Redesigning a minibinder against L-asparaginase: a candidate-by-candidate account

The most distinctive residue of this site is a tryptophan, the only one in the target sequence shown, sitting in a loop beside a glutamate. The target is L-asparaginase from Epsilonproteobacteria, an enzyme that hydrolyses asparagine to aspartate and ammonia, and the sequence here may be one domain of it. The binder is an 81-residue minibinder. Structures and outcomes alike are computed: when this page says that binding improves or weakens, it reports a prediction, not a measurement.

Target sequence: MIILNTGGTFNKIYDKIKGELIVPPSNQAIEEILQKCALKIPIKGLIYKDSLEFTQNDREELAQTVKELPQKSVIVVHGTDTMDKSAAFIAKQDIDKCIVLTGAMVPYAIDQSEASANLMLAIAKAKLAWESGVFIAMHGNVAEFDTIYKDRQRGVFCLK

Starting binder sequence: MSDKEILKAFAKAVEKFYKKAKKEIKKKAKNEEEYEKKKFQAFGSSLDILEDFSEKYGNSKKLKNQMVLSLHALFLKLFDS

In silico complex, binder last:
Amino acid sequence: MIILNTGGTFNKIYDKIKGELIVPPSNQAIEEILQKCALKIPIKGLIYKDSLEFTQNDREELAQTVKELPQKSVIVVHGTDTMDKSAAFIAKQDIDKCIVLTGAMVPYAIDQSEASANLMLAIAKAKLAWESGVFIAMHGNVAEFDTIYKDRQRGVFCLK
Amino acid sequence: MSDKEILKAFAKAVEKFYKKAKKEIKKKAKNEEEYEKKKFQAFGSSLDILEDFSEKYGNSKKLKNQMVLSLHALFLKLFDS
């Protein structure tokens, strides 16, 4: 099992100079959660962007990395706004792995609860790696990517 | 055993494990940081229960997914209060 970091709100920190939340080139949020759980899972920092800034090349790089990795299960920490687009793109590649996308609506650096719960859910799904497919683990749900969506009015992921 | 009976047995095993862990953490943790770390370590350790049940009973994709959801929900329930 490996965790790919592609940025998103999960990773954001407040930048005092810019006066805004930014995605740093850092895996610290993921590292802290794993250290607390006493889990040793490899982390690869791949993309450090808000998912609204993802280009087609970014999604291609993500999918190619998932395909090339030796691990049979891959967790992708990803921004929530275009998580569905990246999941659909990865699914088209028909990769024989358990691929679990997760993220957060609130930065780990601001409130650890959501990001920690979502990553722990993704880890539990990926731990068994019993089925190939593209899944989303968010807000107490784990489901195939096309059976779950972001409810933008409520700010949560819901089953269709 | 039926899937429903397996899920009930799994939930009981996980709940027993988390309740025992919570009691020991309350006795031993010296501060909030140590409490949080030991709480998350209990989650990490509970993955062994998930693997054991999945290997013993684990031919159904639905059953495995339900065990994952149950493990996670029980952790939040028992450590969120």

The tryptophan is Trp130 and its neighbour is Glu131. Around them the target offers a greasy helical surface (Met120, Leu121, Ala124, with Leu128 in the loop after it), several lysines (Lys36, Lys125, Lys127), and a strand edge at Asn141 and Val142. The starting binder meets this with two helices. On helix 2, Phe40 and Phe43 cover Met120, Leu47 and Leu50 lie against Ala124, and Glu51 sits by Lys127. On helix 3, Lys61 pairs with Glu131, Lys64 lies against Trp130, Leu69 reaches Asn141 and Val142, and His72 hydrogen-bonds to the backbone of Ala117.

Each candidate adds its mutations to the parent, the best design so far. They are carried forward only if the candidate is predicted to beat that parent.

The first candidate is the binder carrying G44L and L69P, which is predicted to underperform the parent by a wide margin. Gly44, on helix 2, only grazes Cys37 and Leu39 of the target, while Leu69, on helix 3, rests against Asn141 and Val142. The model cannot place the variant reliably, so its new contacts are unknown. Proline generally disrupts a helix, which may be why this fails, though G44L is not cleared.

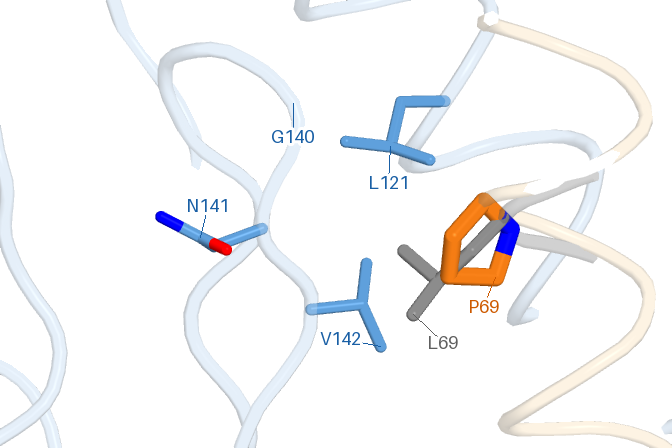
Close-up of L69P, laid onto the earlier design's pose, with the old side chain in gray, the new one in orange, and target residues Leu121, Gly140, Asn141 and Val142 in blue. Throughout, dashed lines are the polar contacts of just the one model drawn; the discussion ignores those that don't recur across predictions.

What S54Y and H72I together do to binding is weaken it, and the predicted loss is large. In the parent, Ser54 near the end of helix 2 touches Leu128, and His72 on helix 3 hydrogen-bonds to the backbone of Ala117 while lying against Ala117 and Leu121. No trustworthy position emerges for the variant. Isoleucine cannot make the side-chain hydrogen bond that histidine makes, a likely part of the cost.

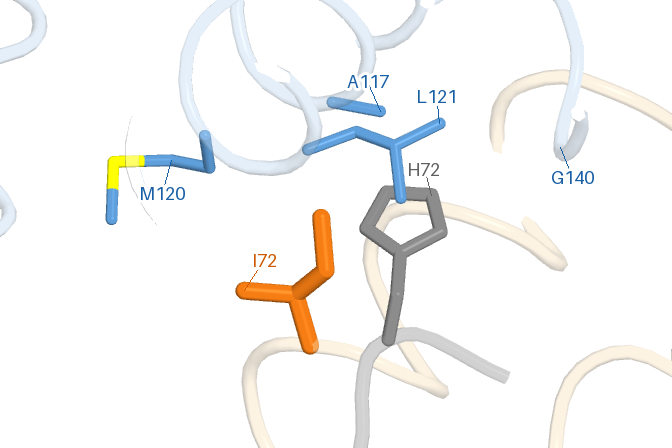
Close-up of H72I, with target residues Ala117, Met120, Leu121 and Gly140.

L50I and L76F on the target: probable impairment, and a large one. Leu50, on helix 2, spans Ala124 and Leu128 in the parent; Ile50 keeps Leu128 but loses Ala124. Leu76, on helix 3, makes only slight contact with Ala117, and Phe76 turns that into a real one, but His72 then loses its own contact with Ala117. The larger ring may simply take the histidine's place there, giving little net gain.

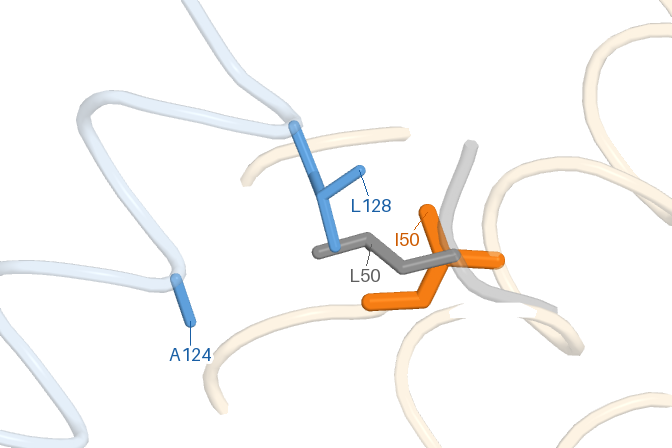
Close-up of L50I, with target residues Ala124 and Leu128.

Under K37R, G58A and N65L, binding to the target is predicted to be worse. Residue 37, on helix 2, makes the same faint contact with Lys36 as arginine or as lysine, and residue 58, in the loop between the helices, does not reach the target in either form. Asn65, on helix 3, lies at the edge of Lys125, Trp130 and Val142, whereas Leu65 settles on Val142 alone. Losing a polar group near Lys125 may matter, but the contacts do not settle which mutation is responsible.

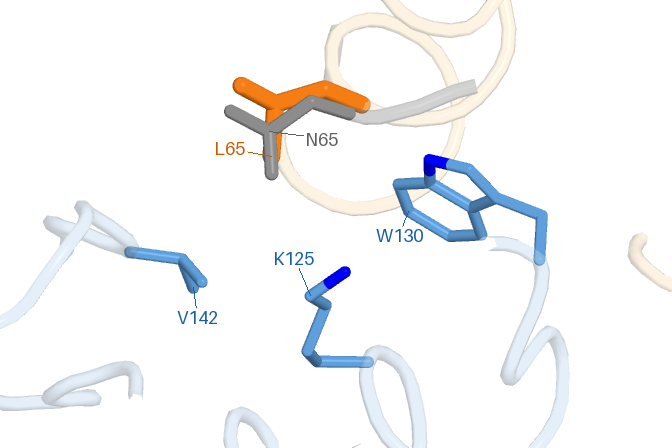
Close-up of N65L, with target residues Lys125, Trp130 and Val142.

The interaction made by the variant with L50I and S54Q is predicted to lose a great deal of strength against the parent. Both positions are on helix 2 and both touch Leu128 in the parent, Leu50 reaching Ala124 as well. The model gives no dependable placement of the pair. Glutamine is larger and more polar than serine, which may suit the greasy Leu128 poorly, but the two effects cannot be separated.

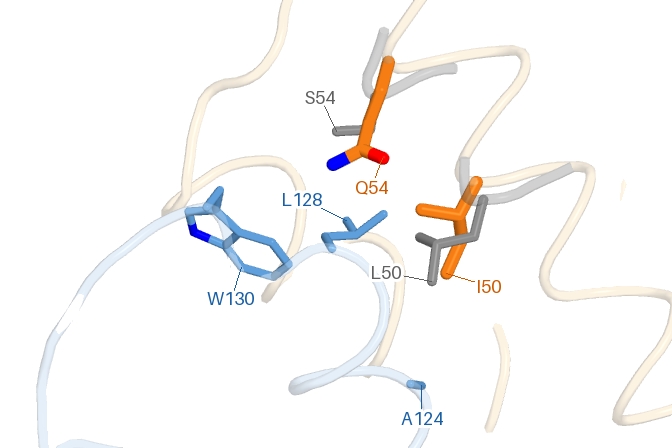
Close-up of L50I and S54Q, laid onto the earlier design's pose, with target residues Ala124, Leu128 and Trp130.

Next is the binder carrying L50F, K64N and L69V, which is predicted to underperform the parent. Phe50 keeps Leu128 but gives up Ala124. Asn64 leaves Trp130 for Leu128 and Glu131, with a hydrogen bond to Glu131, while Val69 still touches Asn141 and Val142. Elsewhere the binder gains contacts with Ala38, Lys127 and the backbone of Ser132, but loses those of Phe40 with Ser116 and Leu47 with Leu39, plus the backbone hydrogen bond between Gln41 and Lys36. The shorter asparagine giving up the tryptophan is a plausible contributor to the loss.

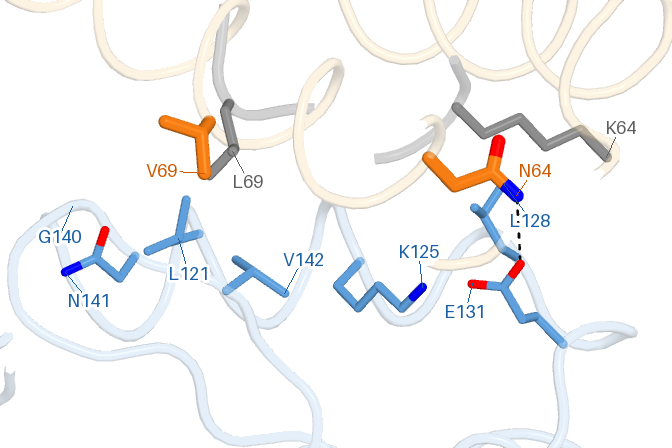
Close-up of L69V and K64N, with target residues Leu121, Lys125, Leu128, Glu131, Gly140, Asn141 and Val142.

What F40M, K64R and H72Q do to binding is leave it about as it is, according to the prediction. Met40, on helix 2, still covers Lys36, Cys37 and Met120 but drops Ser116. Arg64 keeps Trp130 and adds Leu128. Gln72 retains the hydrogen bond to the backbone of Ala117, though it now touches only Leu121. Ser54 also loses Leu128. All three replacements keep the broad character of the originals, greasy, positive and polar, which fits a neutral result. The parent is unchanged.

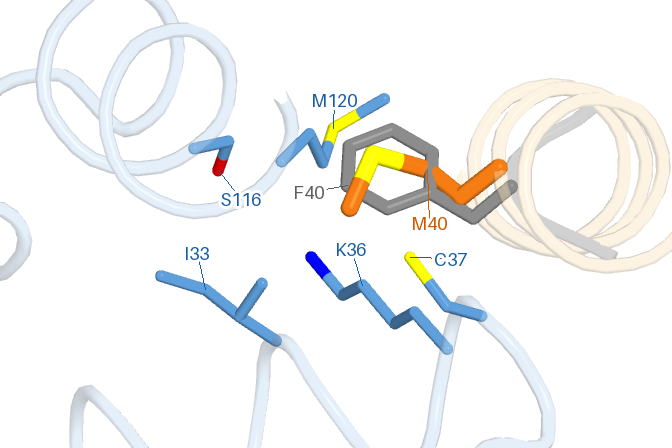
Close-up of F40M, with target residues Ile33, Lys36, Cys37, Ser116 and Met120.

F40L, E51R and L76N on the target: probable impairment, again large. Phe40 covers Lys36, Cys37, Ser116 and Met120 in the parent, and Glu51, further along helix 2, lies against Lys127. Leu76 contributes little. The variant has no reliable modelled position. E51R swaps a negative charge for a positive one next to a lysine, so repulsion is a reasonable suspect, without excluding the other two.

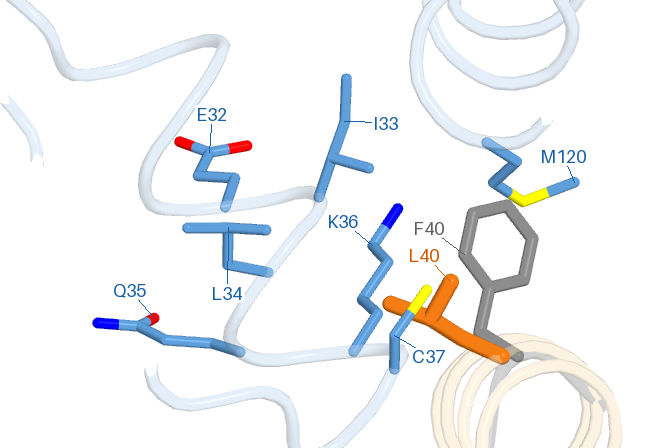
Close-up of F40L, laid onto the earlier design's pose, with target residues Glu32, Ile33, Leu34, Gln35, Lys36, Cys37 and Met120.

Under F40M, Q41H and K64R, binding to the target is predicted to be better. Met40 holds all of the phenylalanine's contacts, with Lys36, Cys37, Ser116 and Met120. His41 keeps the backbone hydrogen bond to Lys36 and adds contact with Ala38, and Arg64 stays on Trp130. The extra contact from His41 may help, but the mutations come as a set, so none can be credited alone. This candidate becomes the parent, and F40M, Q41H and K64R are carried forward.

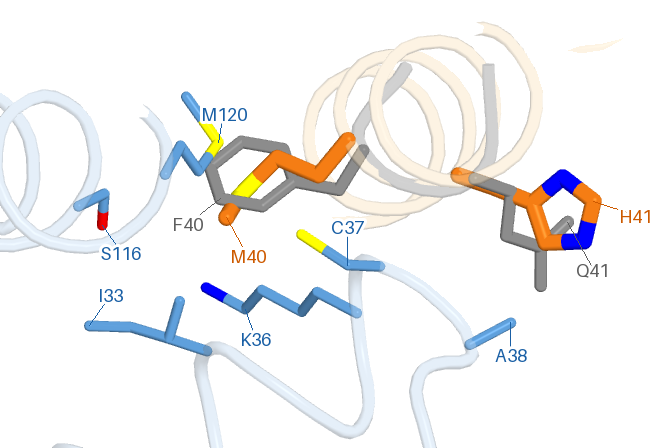
Close-up of F40M and Q41H, with target residues Ile33, Lys36, Cys37, Ala38, Ser116 and Met120.

The interaction made by the variant with F43I and V68D is predicted to lose much of its strength against the new parent. Phe43, on helix 2, covers Met120, and Val68, on helix 3, sits among Ala124, Lys125 and Leu128. The variant's position cannot be modelled with confidence. Aspartate puts a charge against largely greasy neighbours, a probable cost that nearby Lys125 evidently does not make up for.

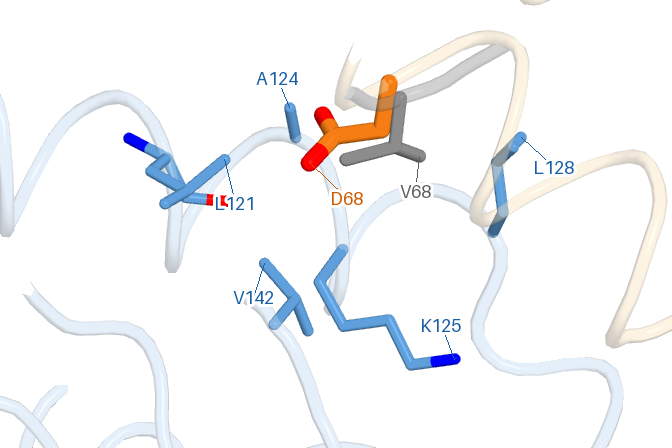
Close-up of V68D, laid onto the earlier design's pose, with target residues Leu121, Ala124, Lys125, Leu128 and Val142.

Here the binder carries M40H and K61E, and it is predicted to underperform the parent badly. Met40 covers Lys36, Cys37, Ser116 and Met120. Lys61, at the start of helix 3, lies against Glu131 and forms a salt bridge with Glu144. The variant cannot be placed reliably. Glu61 would bring a negative charge to two target glutamates, so repulsion probably contributes, alongside whatever M40H costs.

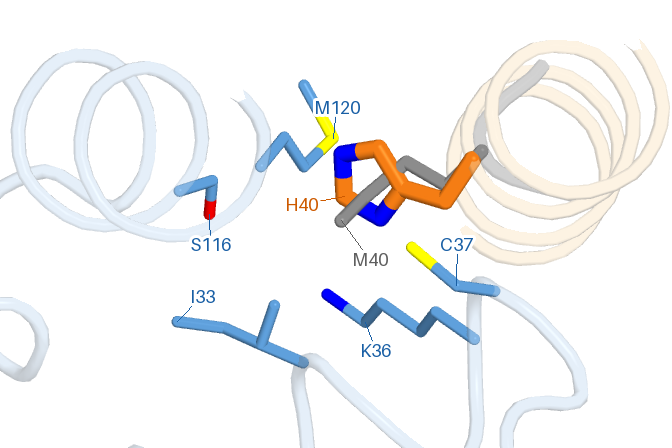
Close-up of M40H, laid onto the earlier design's pose, with target residues Ile33, Lys36, Cys37, Ser116 and Met120.

What F43T, L47F and R64K do to binding is weaken it, by a large predicted margin. In the parent, Phe43 covers Met120, Leu47 fits against Leu39 and Ala124, and Arg64 lies on Trp130. The modelled arrangement of the variant is not dependable. R64K only restores the starting residue, so the other two are the likelier culprits; threonine, small and partly polar, offers Met120 much less than phenylalanine does.

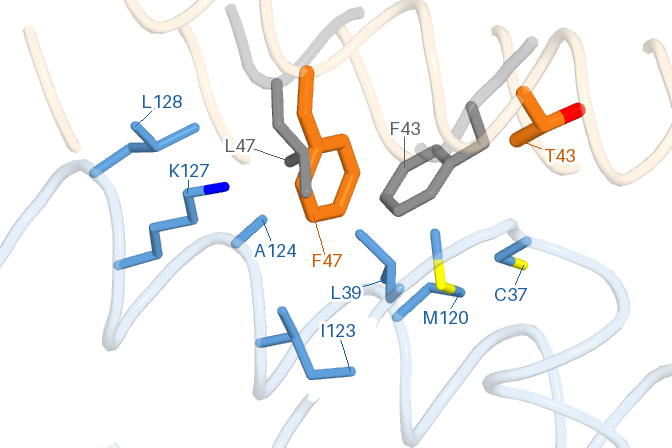
Close-up of L47F and F43T, with target residues Cys37, Leu39, Met120, Ile123, Ala124, Lys127 and Leu128.

M40Q, H41I and F43L on the target: probable impairment, and a large one. These three positions lie close together on helix 2, where the parent covers Lys36, Cys37, Ser116 and Met120 with Met40, touches Ala38 with His41, and covers Met120 with Phe43. The variant has no trustworthy pose. Polar Gln40 is probably a poorer partner for Met120 than methionine, but three changes at once leave the blame shared.

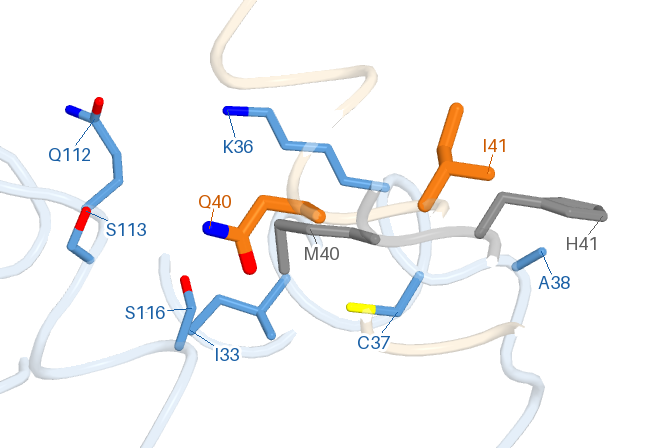
Close-up of M40Q and H41I, with target residues Ile33, Lys36, Cys37, Ala38, Gln112, Ser113 and Ser116.

Under M40F, E51K and H72L, binding to the target is predicted to be much worse. M40F restores the starting residue. Glu51 forms a salt bridge with Lys127 in the parent, and His72 hydrogen-bonds to the backbone of Ala117. How the variant sits is uncertain. Lys51 would face Lys127 with like charge, and that is the clearest likely cost, though leucine at 72 also gives up a hydrogen bond.

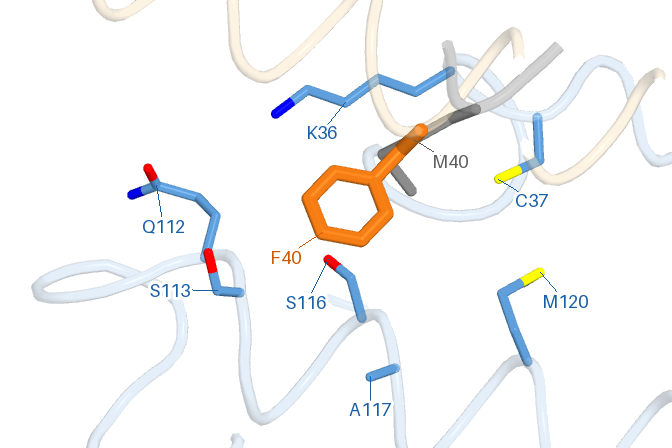
Close-up of M40F, with target residues Lys36, Cys37, Gln112, Ser113, Ser116, Ala117 and Met120.

The interaction made by the variant with L47I and L50I is predicted to lose much of its strength against the parent. Leu47 touches Leu39 and Ala124, and Leu50 touches Ala124 and Leu128. No reliable position is found for the double mutant. Isoleucine is as greasy as leucine but branches closer to the backbone, so the difference is probably one of shape rather than polarity.

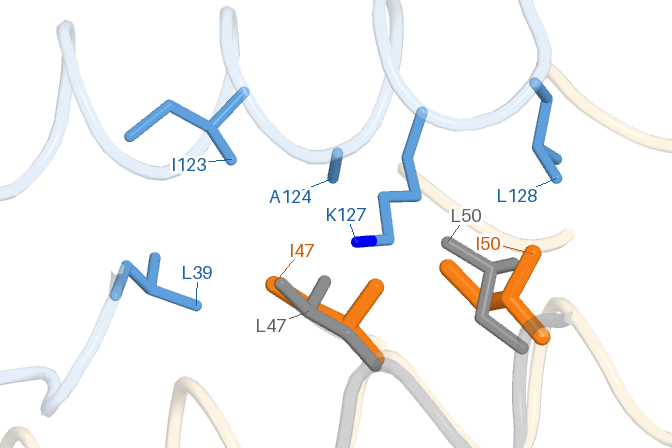
Close-up of L47I and L50I, laid onto the earlier design's pose, with target residues Leu39, Ile123, Ala124, Lys127 and Leu128.

Now the binder carries K61S and N65K, and it is predicted to underperform the parent by a wide margin. Lys61 lies against Glu131 with a salt bridge to Glu144, while Asn65 brushes Lys125 and Val142. The model does not settle on a position for the variant. Charge offers a likely reason: Ser61 removes a positive group near glutamates, and Lys65 adds one near a lysine.

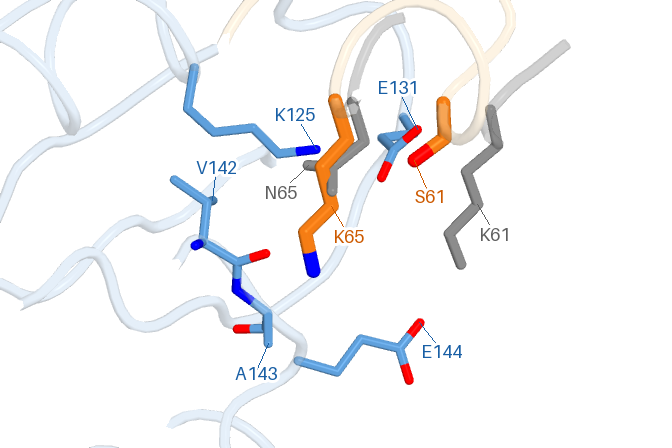
Close-up of N65K and K61S, laid onto the earlier design's pose, with target residues Lys125, Glu131, Val142, Ala143 and Glu144.

What K39A and S60T do to binding is strengthen it, by prediction. Residue 39 is on helix 2 and residue 60 in the loop just before helix 3, and neither has a lasting contact with the target before or after the change. The direct contacts therefore do not explain the gain. An effect on the binder's own folding is possible, but nothing here shows it. This candidate becomes the parent, with K39A and S60T added to F40M, Q41H and K64R.

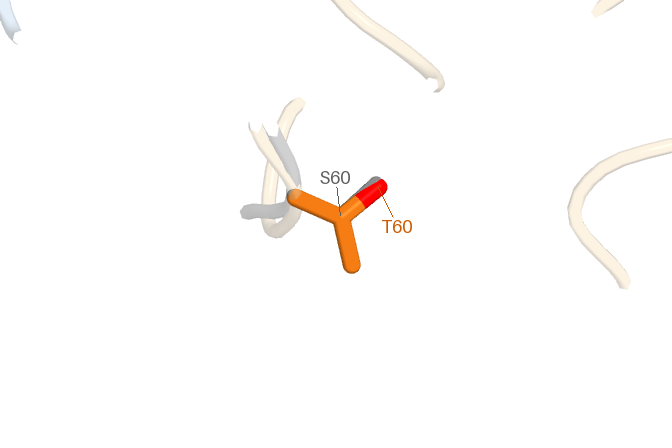
Close-up of S60T, where no target residue is close enough to be drawn.

K37R, K61E and N65I on the target: probable impairment, and a large one. In the current parent, Lys37 lies along Lys36, Lys61 rests on Glu131, and the side chain of Asn65 hydrogen-bonds to Lys125 and to the backbone of Val142. The variant's position cannot be predicted with confidence. Ile65 cannot form those hydrogen bonds, and Glu61 brings like charge to Glu131; both probably hurt.

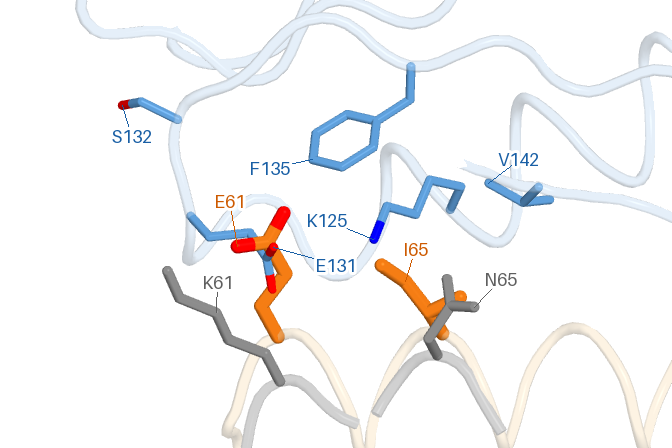
Close-up of K61E and N65I, laid onto the earlier design's pose, with target residues Lys125, Glu131, Ser132, Phe135 and Val142.

The best design overall is therefore the parent carrying F40M, Q41H, K64R, K39A and S60T. It is predicted to bind far better than the starting binder, and its modelled interface is confident. Arg64 now both covers Trp130 and forms a salt bridge with Glu131, Glu36 pairs with Lys36, and Asn65 holds Lys125 and the backbone of Val142.

Final binder sequence: MSDKEILKAFAKAVEKFYKKAKKEIKKKAKNEEEYEKKAMHAFGSSLDILEDFSEKYGNTKKLRNQMVLSLHALFLKLFDS

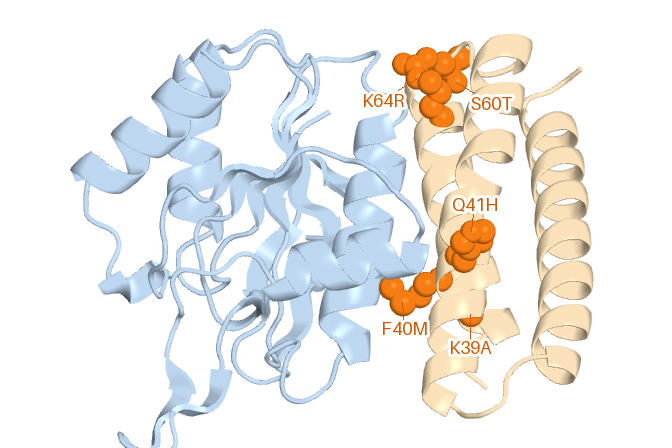
The whole final complex, with the target in pale blue, the binder in pale orange, and the side chains that differ from the start as orange spheres.

What this target wants, as far as the predictions go, is a greasy helix 2 flanked by well-placed charges, and a helix 3 that mixes polar and greasy groups. Almost every mutation was tried in company, so these are tendencies, not isolated effects.

On helix 2, the predictions favor phenylalanine at 43 over Met120, and leucine at 47 and 50 against Leu39, Ala124 and Leu128. Every replacement tried at these three positions belongs to a losing candidate, even when it is also greasy, so shape seems to matter as well as polarity. Position 40 accepts methionine or phenylalanine, both large and greasy; candidates with leucine, histidine or glutamine there do poorly. Histidine at 41 belongs to a winning set. Glutamate at 51 suits Lys127, and both candidates that put a positive charge there lose heavily.

On helix 3, a positive residue at 61 suits the glutamates around Glu131, and serine or glutamate there appears only in heavy losses. A long positive side chain at 64 covers Trp130, with arginine present in the best design. Asparagine at 65 is worth keeping for its hydrogen bonds, since leucine, lysine and isoleucine all appear in losing candidates. Position 72 favors a side chain that can hydrogen-bond to the backbone of Ala117: histidine serves, glutamine is tolerated in a neutral set, and isoleucine and leucine accompany large losses. Valine at 68 and leucine at 69 are best left greasy, and proline within the helix is a poor risk.

The things to avoid are like charges facing Lys127 or Glu131, charge set among the greasy residues near Ala124, and casual swaps among the greasy side chains of helix 2. Positions away from the target still deserve attention, because K39A and S60T together bring a predicted gain that no direct contact accounts for.